Designing a nanobody against a DUF2577 protein from Sporosarcina

The target is a DUF2577 domain-containing protein from an unclassified Sporosarcina, and the sequence used may be just one domain of it. The site is a patch of strands and loops that mixes hydrophobic side chains with polar and charged ones.

Target sequence: MLDIIKRNALKGVNASGPVELIGAVVTQAPPDLAIQLKNDSKLPIPKEIIIVAEHLTRHERKVQIKSSDIKGFTMSADNHVHGYEAIDMTEAEVTFLDELKAGDEVLVTALQGGQTYYIADRVVRYE

Starting nanobody: QVQLQESGGGLVQAGDSLRLSCTTSGSGFRIITTGWFRQAPGEEREFGASIHWGGGTIYADSVKGRFTISRDNAKNTVYLQMNSLKAEDTAVYYCAALGYSPENYYKPTDYWGQGTQVTVSS

The predicted pose of the binder on its target:
Amino acid sequence: MLDIIKRNALKGVNASGPVELIGAVVTQAPPDLAIQLKNDSKLPIPKEIIIVAEHLTRHERKVQIKSSDIKGFTMSADNHVHGYEAIDMTEAEVTFLDELKAGDEVLVTALQGGQTYYIADRVVRYE
Amino acid sequence: QVQLQESGGGLVQAGDSLRLSCTTSGSGFRIITTGWFRQAPGEEREFGASIHWGGGTIYADSVKGRFTISRDNAKNTVYLQMNSLKAEDTAVYYCAALGYSPENYYKPTDYWGQGTQVTVSS
Repeated sequence: MLDIIKRNALKGVNASGPVELIGAVVTQAPPDLAIQLKNDSKLPIPKEIIIVAEHLTRHERKVQIKSSDIKGFTMSADNHVHGYEAIDMTEAEVTFLDELKAGDEVLVTALQGGQTYYIADRVVRYE
Repeated sequence: QVQLQESGGGLVQAGDSLRLSCTTSGSGFRIITTGWFRQAPGEEREFGASIHWGGGTIYADSVKGRFTISRDNAKNTVYLQMNSLKAEDTAVYYCAALGYSPENYYKPTDYWGQGTQVTVSS
């Protein structure tokens, strides 16, 4: 009786697919990304089974920029410059350059039943 | 559950080549990567190279360009081709596999072979 109940409970847990969060260190930067998990495993995780949250990659975003606190000057062909006190850019592009680098600490998860690791974020420790 | 058997070690001279083999056996185990570590006397075990079951490879800087890892899925075997061997390559070479077992499939673990000695004389 008890052994049957324990087996059924374990089947229930296994079917739910528990997910663990694991600390890791980036050992090779993109494009040949590799990470070393901070657990008992010694083998690095290769890029072929890593997916990365986009904010941790070099990527572009379309943005609108408005500020009444930005000042600048225009060019003038007549030896005059003009100041402006605001900026309103309705379709600008921003490139995010701070992708993962070797030595970065990250938080990852391994998906149940798959051979995929998801890097959720870069983390820091405050002293 | 998983068994790893290394072979191909031995005594060679500097500049020679040597190929190590690692054969995996066992059922119910899902292998993610297989790789090679080495341990010289008095040193910690050092990562050398690994290969994903889909073919992607990782090399430590110390062996990049001289060592090549490869796999033969029909034989369940991973090879380490070691070229231009140096005395510094003298070590016990361990095969390792990262994967999930049927008893512990929510957390990947390492599995290790017994090691094979490679000795490079000058």

All structures and binding effects described here come from computation, and none has been measured experimentally. Residues are numbered sequentially along each chain, not by an antibody scheme.

At the start, the nanobody's CDR1 meets target G113 and Y117, and CDR2 lies against P44, P46, I49 and Q115. CDR3 reaches target N14, P18, E20 and S41, while framework residues F37 and F47 rest on target L43 and P44. Each round modifies the running best and is judged against it.

1. The first round makes Y59N/Y105R. Binder Y59, in CDR2, has no stable contact with the target, while Y105, in CDR3, lies against target N14. The pair is predicted to boost binding and becomes the running best. Neither new residue holds a steady contact, but binder Y100 gains a hydrogen bond to target Y117, and binder S50 meets target P44. The benefit may be indirect, and it cannot be assigned to either substitution.

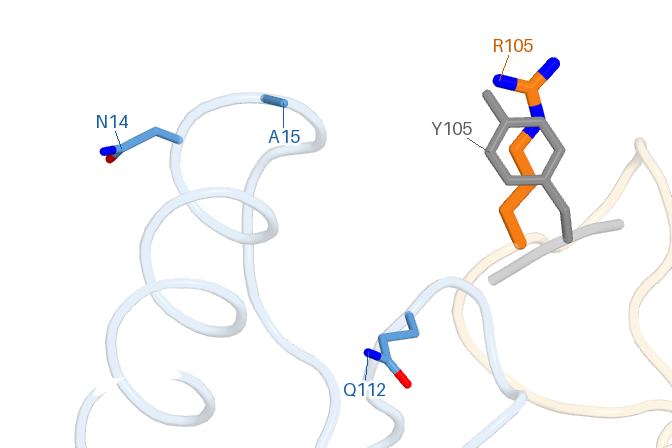
Y105R near target N14, A15 and Q112, with the old side chain gray, the new one orange and target residues blue, as in all the close-ups. These views use one predicted model apiece and draw its polar contacts as dashes; only those that persist from model to model count as bonds in the text.

2. Next comes G56A/Y106N. G56 in CDR2 makes no lasting contact, and Y106 in CDR3 rests on target E20. Predicted binding is weaker, so the pair is dropped. A56 now touches target E48, while N106 only grazes target P18. Losing the broad aromatic surface could be costly, but so could placing a methyl group on a glycine in a loop.

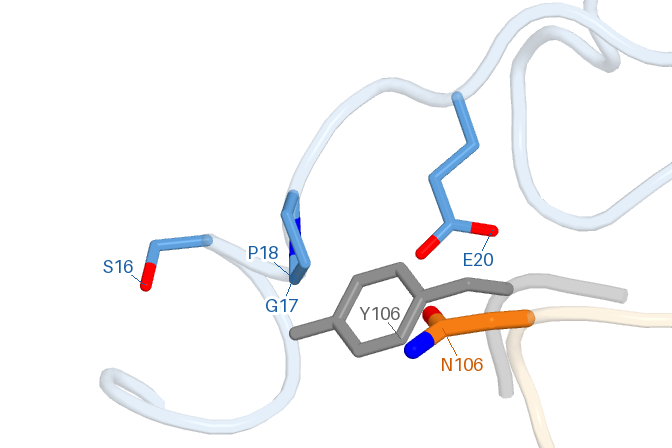
Y106N with target S16, G17, P18 and E20.

3. W53S/K107D alters CDR2 and CDR3. Binder W53 covers target I49 and Q115 and hydrogen-bonds to the Q115 backbone, whereas K107 just brushes target E20. The combination is predicted to be deleterious and is set aside. Neither replacement keeps a steady contact. The missing indole is the likelier cause, although the charge reversal near an acidic target residue may contribute.

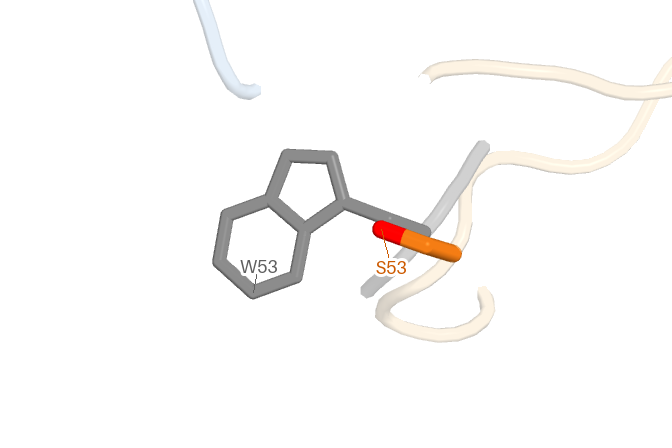
W53S, with the old binder laid onto the new pose and no target residue close enough to draw.

4. H52Y enlarges a CDR2 residue that sits against target P46, E48 and I49. This substitution is predicted to be neutral, and the running best keeps its histidine. The pose shifts: Y52 retains P46 and E48, but both it and binder W53 lose I49, while binder F37 and A96 pick up target K42 and L43. The larger ring seems to trade one set of contacts for another.

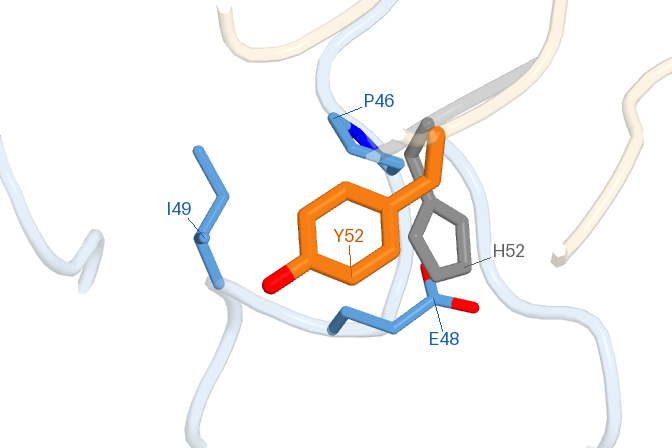
H52Y with target P46, E48 and I49, the old binder laid onto the new pose.

5. G56A is now tested alone, at the CDR2 glycine with no steady target contact. It is predicted to diminish binding and is not kept. The alanine again touches target E48, but binder H52 loses target I49 and binder L98 moves from target L37 to L43. A methyl group gains little against a glutamate, and the loop may need glycine's conformational freedom. Since G56A is unfavorable by itself, round 2 cannot tell us what Y106N does.

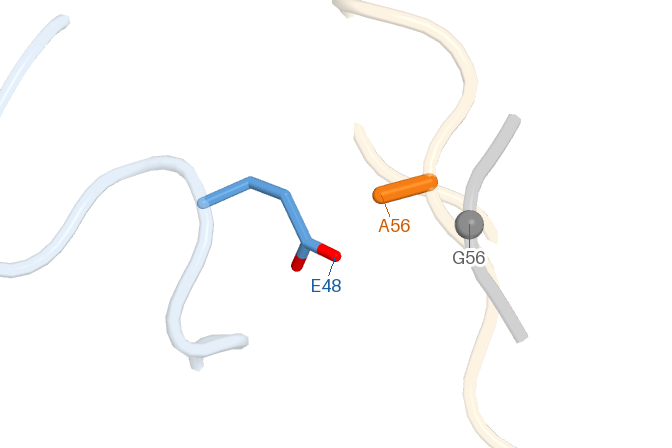
G56A beside target E48.

6. P108L/D110K changes two CDR3 residues. P108 lies on target L37. D110 hydrogen-bonds to target N39 and S41 and to the backbone of D40 and S41, but its negative charge sits close to that of D40. Predicted binding is much weaker, and the variant is discarded. No reliable pose emerges, so there are no new contacts to read. Lysine should relieve the repulsion, but its length, or the loss of proline's backbone constraint, may disrupt the fit.

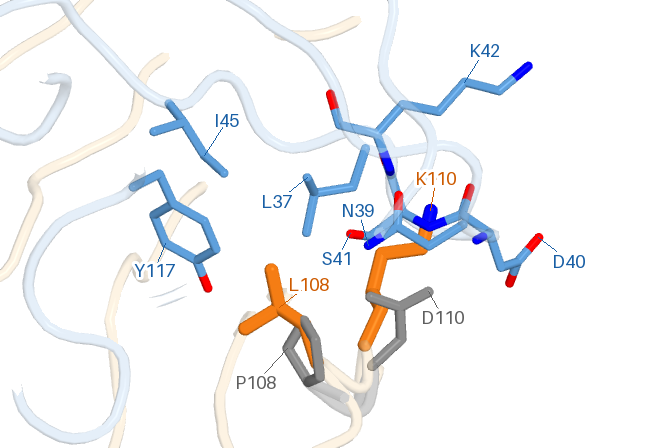
P108L/D110K laid onto the earlier design's pose, with target L37, N39, D40, S41, K42, I45 and Y117.

7. In I58L/D110G, the CDR2 isoleucine being replaced touches target P44 and P46, and D110 has the same hydrogen bonds and acidic neighbor as before. The pair is predicted to be beneficial and becomes the running best. L58 keeps only P44, and G110 scarcely touches S41. Elsewhere, binder F37 and A96 gain target K42 and L43, and binder Y106 bonds to the target N14 backbone. Perhaps the aspartate's hydrogen bonds did not repay the cost of holding it beside D40, though I58L may share the credit.

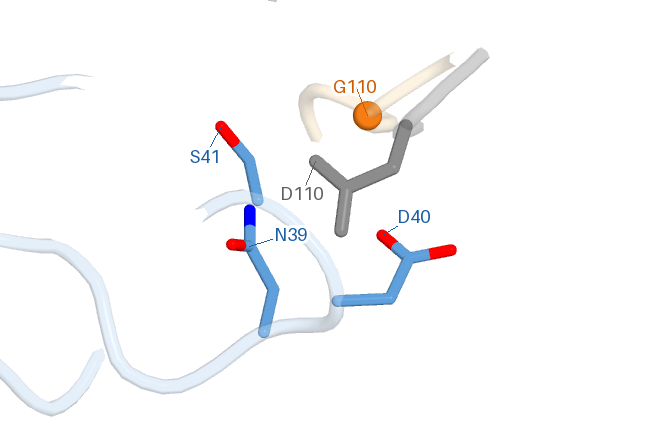
D110G with target N39, D40 and S41.

8. This round tries R30H/A96L. R30, in CDR1, lies on target G113 and hydrogen-bonds to its backbone, while A96, at the base of CDR3, touches target L43. The pair is predicted to diminish binding sharply and is abandoned. The model finds no dependable pose. Histidine lacks arginine's reach, and leucine may be too large for the space against L43; either could be responsible.

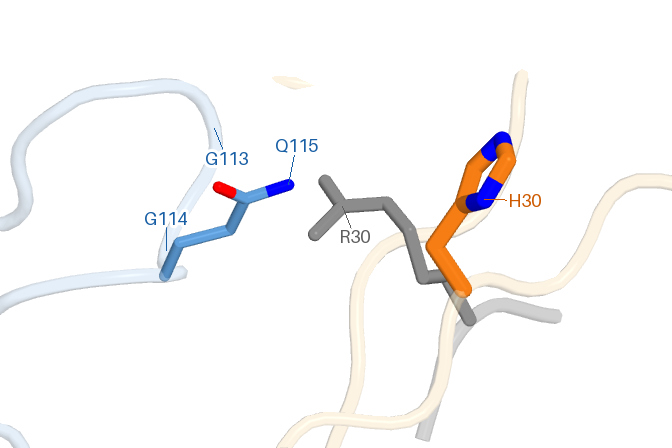
R30H with target G113, G114 and Q115.

9. R30Q/T33D stays within CDR1. R30 holds the target G113 backbone, and T33 lightly touches target L43, P44 and P46. Predicted binding is far weaker, with no trustworthy pose, and the running best stands. An aspartate facing those hydrophobic residues would probably shed water without finding a polar partner. Loss of R30 is common to this round and the last, which suggests it matters without proving it.

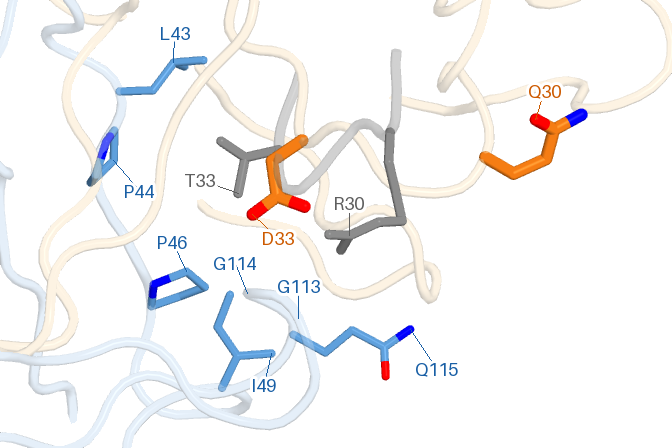
R30Q/T33D laid onto the earlier design's pose, with target L43, P44, P46, I49, G113, G114 and Q115.

10. T33I changes only that threonine, with its glancing contacts to target L43, P44 and P46. Predicted binding is stronger, and the substitution is carried forward. I33 nestles against target L43, I45 and I49, and binder L98 and P108 regain target L37. Isoleucine keeps threonine's beta branch but replaces the hydroxyl with a larger hydrocarbon group, which probably fills this nonpolar patch better.

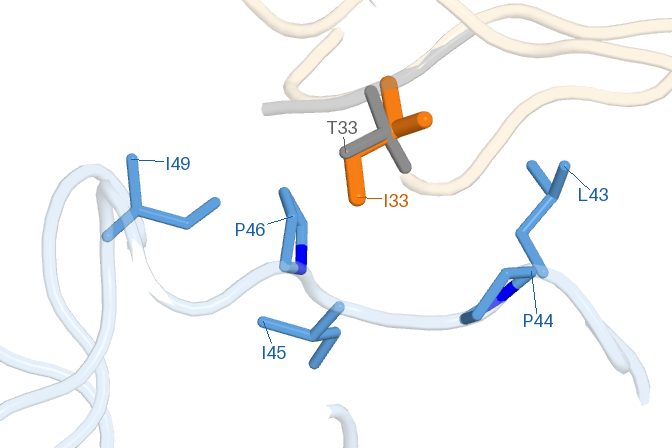
T33I with target L43, P44, I45, P46 and I49.

11. Y106L/G110A returns to CDR3, where Y106 now rests on target P18 and G110 skims target D40 and S41. The pair is predicted to be deleterious and is not retained. L106 still meets P18, and A110 sits more closely against D40 and S41, so the contacts do not explain the result. A ring may suit the proline better, or position 110 may favor glycine's flexibility.

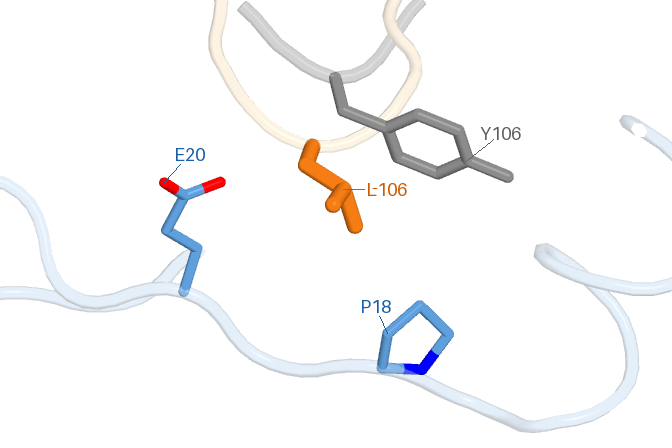
Y106L with target P18 and E20.

12. I32L/T109S makes two conservative changes. I32 in CDR1 lies against target G114, and T109 in CDR3 has only marginal contact with target N39. Together they are predicted to diminish binding, leaving the running best unchanged. L32 reaches target I49, Q115 and Y117 in place of G114, and S109 grazes target N39 and D40. Binder R30 no longer packs against target G113, so leucine may unsettle CDR1, though T109S cannot be excluded.

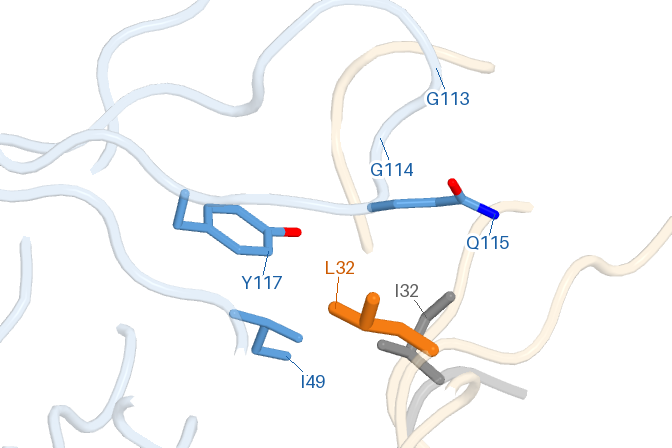
I32L with target I49, G113, G114, Q115 and Y117.

13. I33L/P108D follows. I33 contacts target L43, I45 and I49, while P108 lies on target I22 and L37 and makes a backbone hydrogen bond to target N39. Predicted binding is weaker, and neither change is kept. L33 exchanges I49 for P46, and D108 retains the backbone bond but loses both hydrophobic partners. The bonds from binder Y100 to target Y117 and from binder W112 to the target D40 backbone also disappear. A carboxylate looks poorly suited to I22 and L37, but the leucine's shape may matter too.

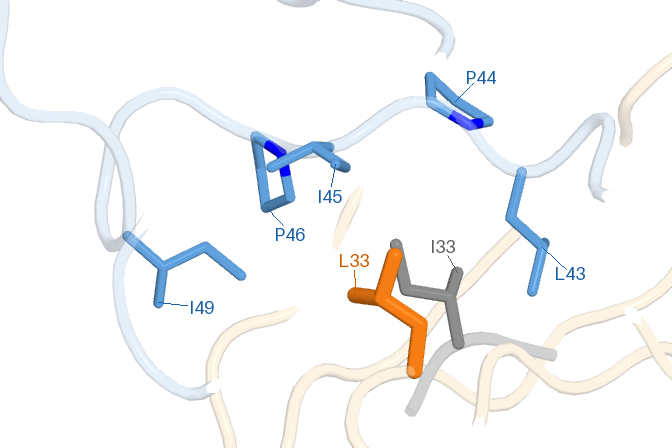
I33L with target L43, P44, I45, P46 and I49.

14. Y100F/G110M alters both ends of CDR3. Y100 lies over target G113 and G114 and hydrogen-bonds to target Y117; G110 barely reaches target D40 and S41. The variant is predicted to be deleterious and is dropped. F100 stays on the glycines and adds target A110, but has no hydroxyl for Y117. M110 reaches target S41 and L43, while binder A96 loses L43 and binder W112 loses its bond to D40. The missing hydroxyl and crowding by methionine are both plausible causes.

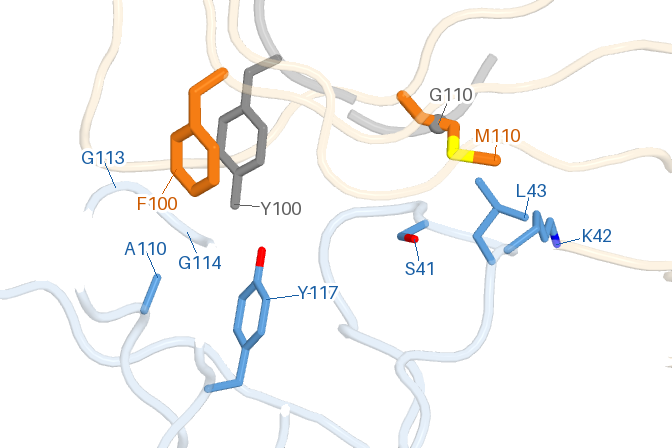
Y100F/G110M with target S41, K42, L43, A110, G113, G114 and Y117.

15. W53S is tried on its own, removing the indole that covers target I49 and Q115 and bonds to the Q115 backbone. The substitution is predicted to diminish binding, so tryptophan stays. S53 makes no steady contact, and binder I33 and P108 lose target I49 and L37, respectively. This supports the reading of round 3: tryptophan appears to supply both surface and a hydrogen bond that serine is too short to replace.

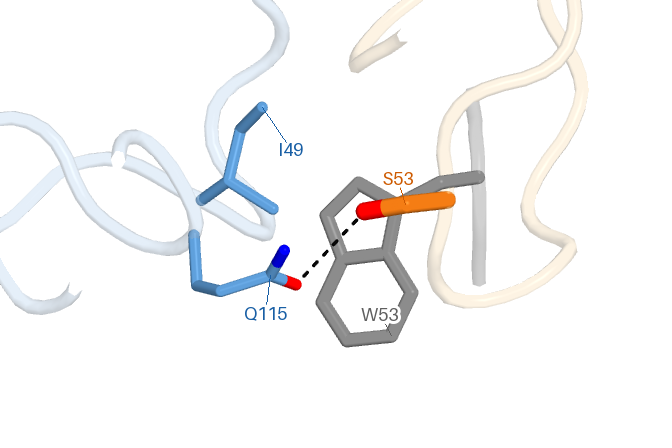
W53S with target I49 and Q115.

16. I32S puts a small polar residue where the CDR1 isoleucine meets target G114. Predicted binding is weaker, and I32 is retained. S32 hydrogen-bonds to the G114 backbone and to target Y117, but binder Y100 loses its own bond to Y117. The serine may simply displace an existing partner while giving up hydrophobic surface. With round 12, this suggests that isoleucine's particular shape suits the position.

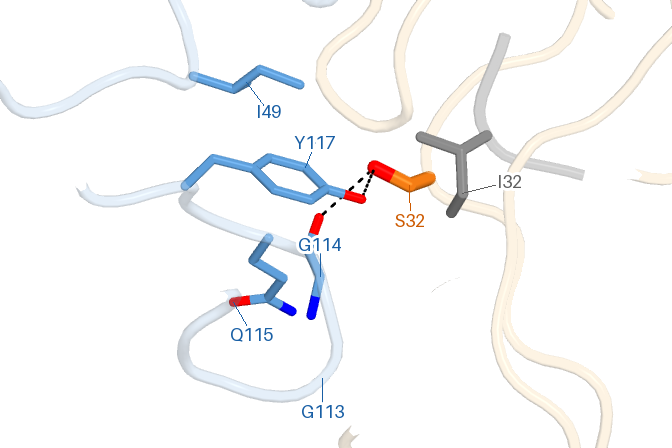
I32S with target I49, G113, G114, Q115 and Y117.

The best design overall is the one from round 10, carrying T33I/I58L/Y59N/Y105R/D110G. Its predicted binding is much stronger than that of the starting nanobody, and its interface is modelled with confidence.

Final nanobody: QVQLQESGGGLVQAGDSLRLSCTTSGSGFRIIITGWFRQAPGEEREFGASIHWGGGTLNADSVKGRFTISRDNAKNTVYLQMNSLKAEDTAVYYCAALGYSPENRYKPTGYWGQGTQVTVSS

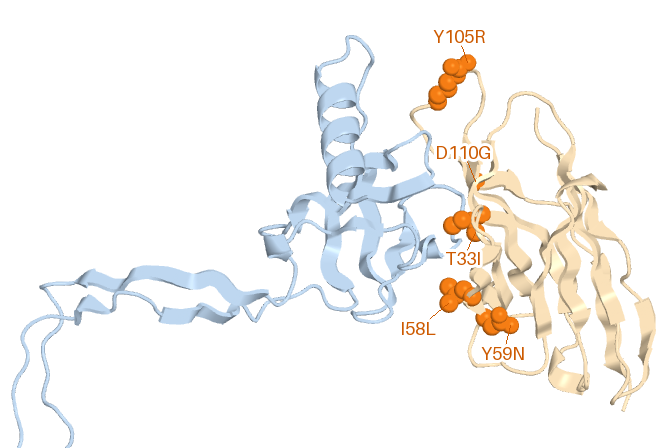
The whole final complex, with the target pale blue, the binder pale orange and the side chains that differ from the start as orange spheres.

The predictions favor a binder that covers the target's hydrophobic stretch from L43 to I49. Isoleucine at binder position 33 is the clearest gain, meeting L43, I45 and I49. Around it, binder F37 and A96 contact L43, F47 and L58 contact P44, and L98 contacts L37 and I45. Position 52 accepts histidine or tyrosine, while position 53 favors tryptophan for I49 and the Q115 backbone.

At the target's G113 and G114 loop, the favored arrangement is binder R30 bonding to the backbone, I32 lying alongside, and Y100 offering its hydroxyl to target Y117. On the CDR3 side, binder P108 covers target I22 and L37, Y106 rests on P18, and framework W112 bonds to the D40 backbone. Glycine is the preferred residue at 110. The evidence for R30, A96, Y100, Y106, P108 and G110 comes from paired substitutions and is less secure.

The predictions argue against shrinking W53, replacing I32 with serine or adding a methyl group at G56. More tentatively, they discourage acidic residues facing the hydrophobic patches or target D40, and added bulk at 96 or 110. A new contact or hydrogen bond is not necessarily a predicted gain here, especially when it displaces an existing one.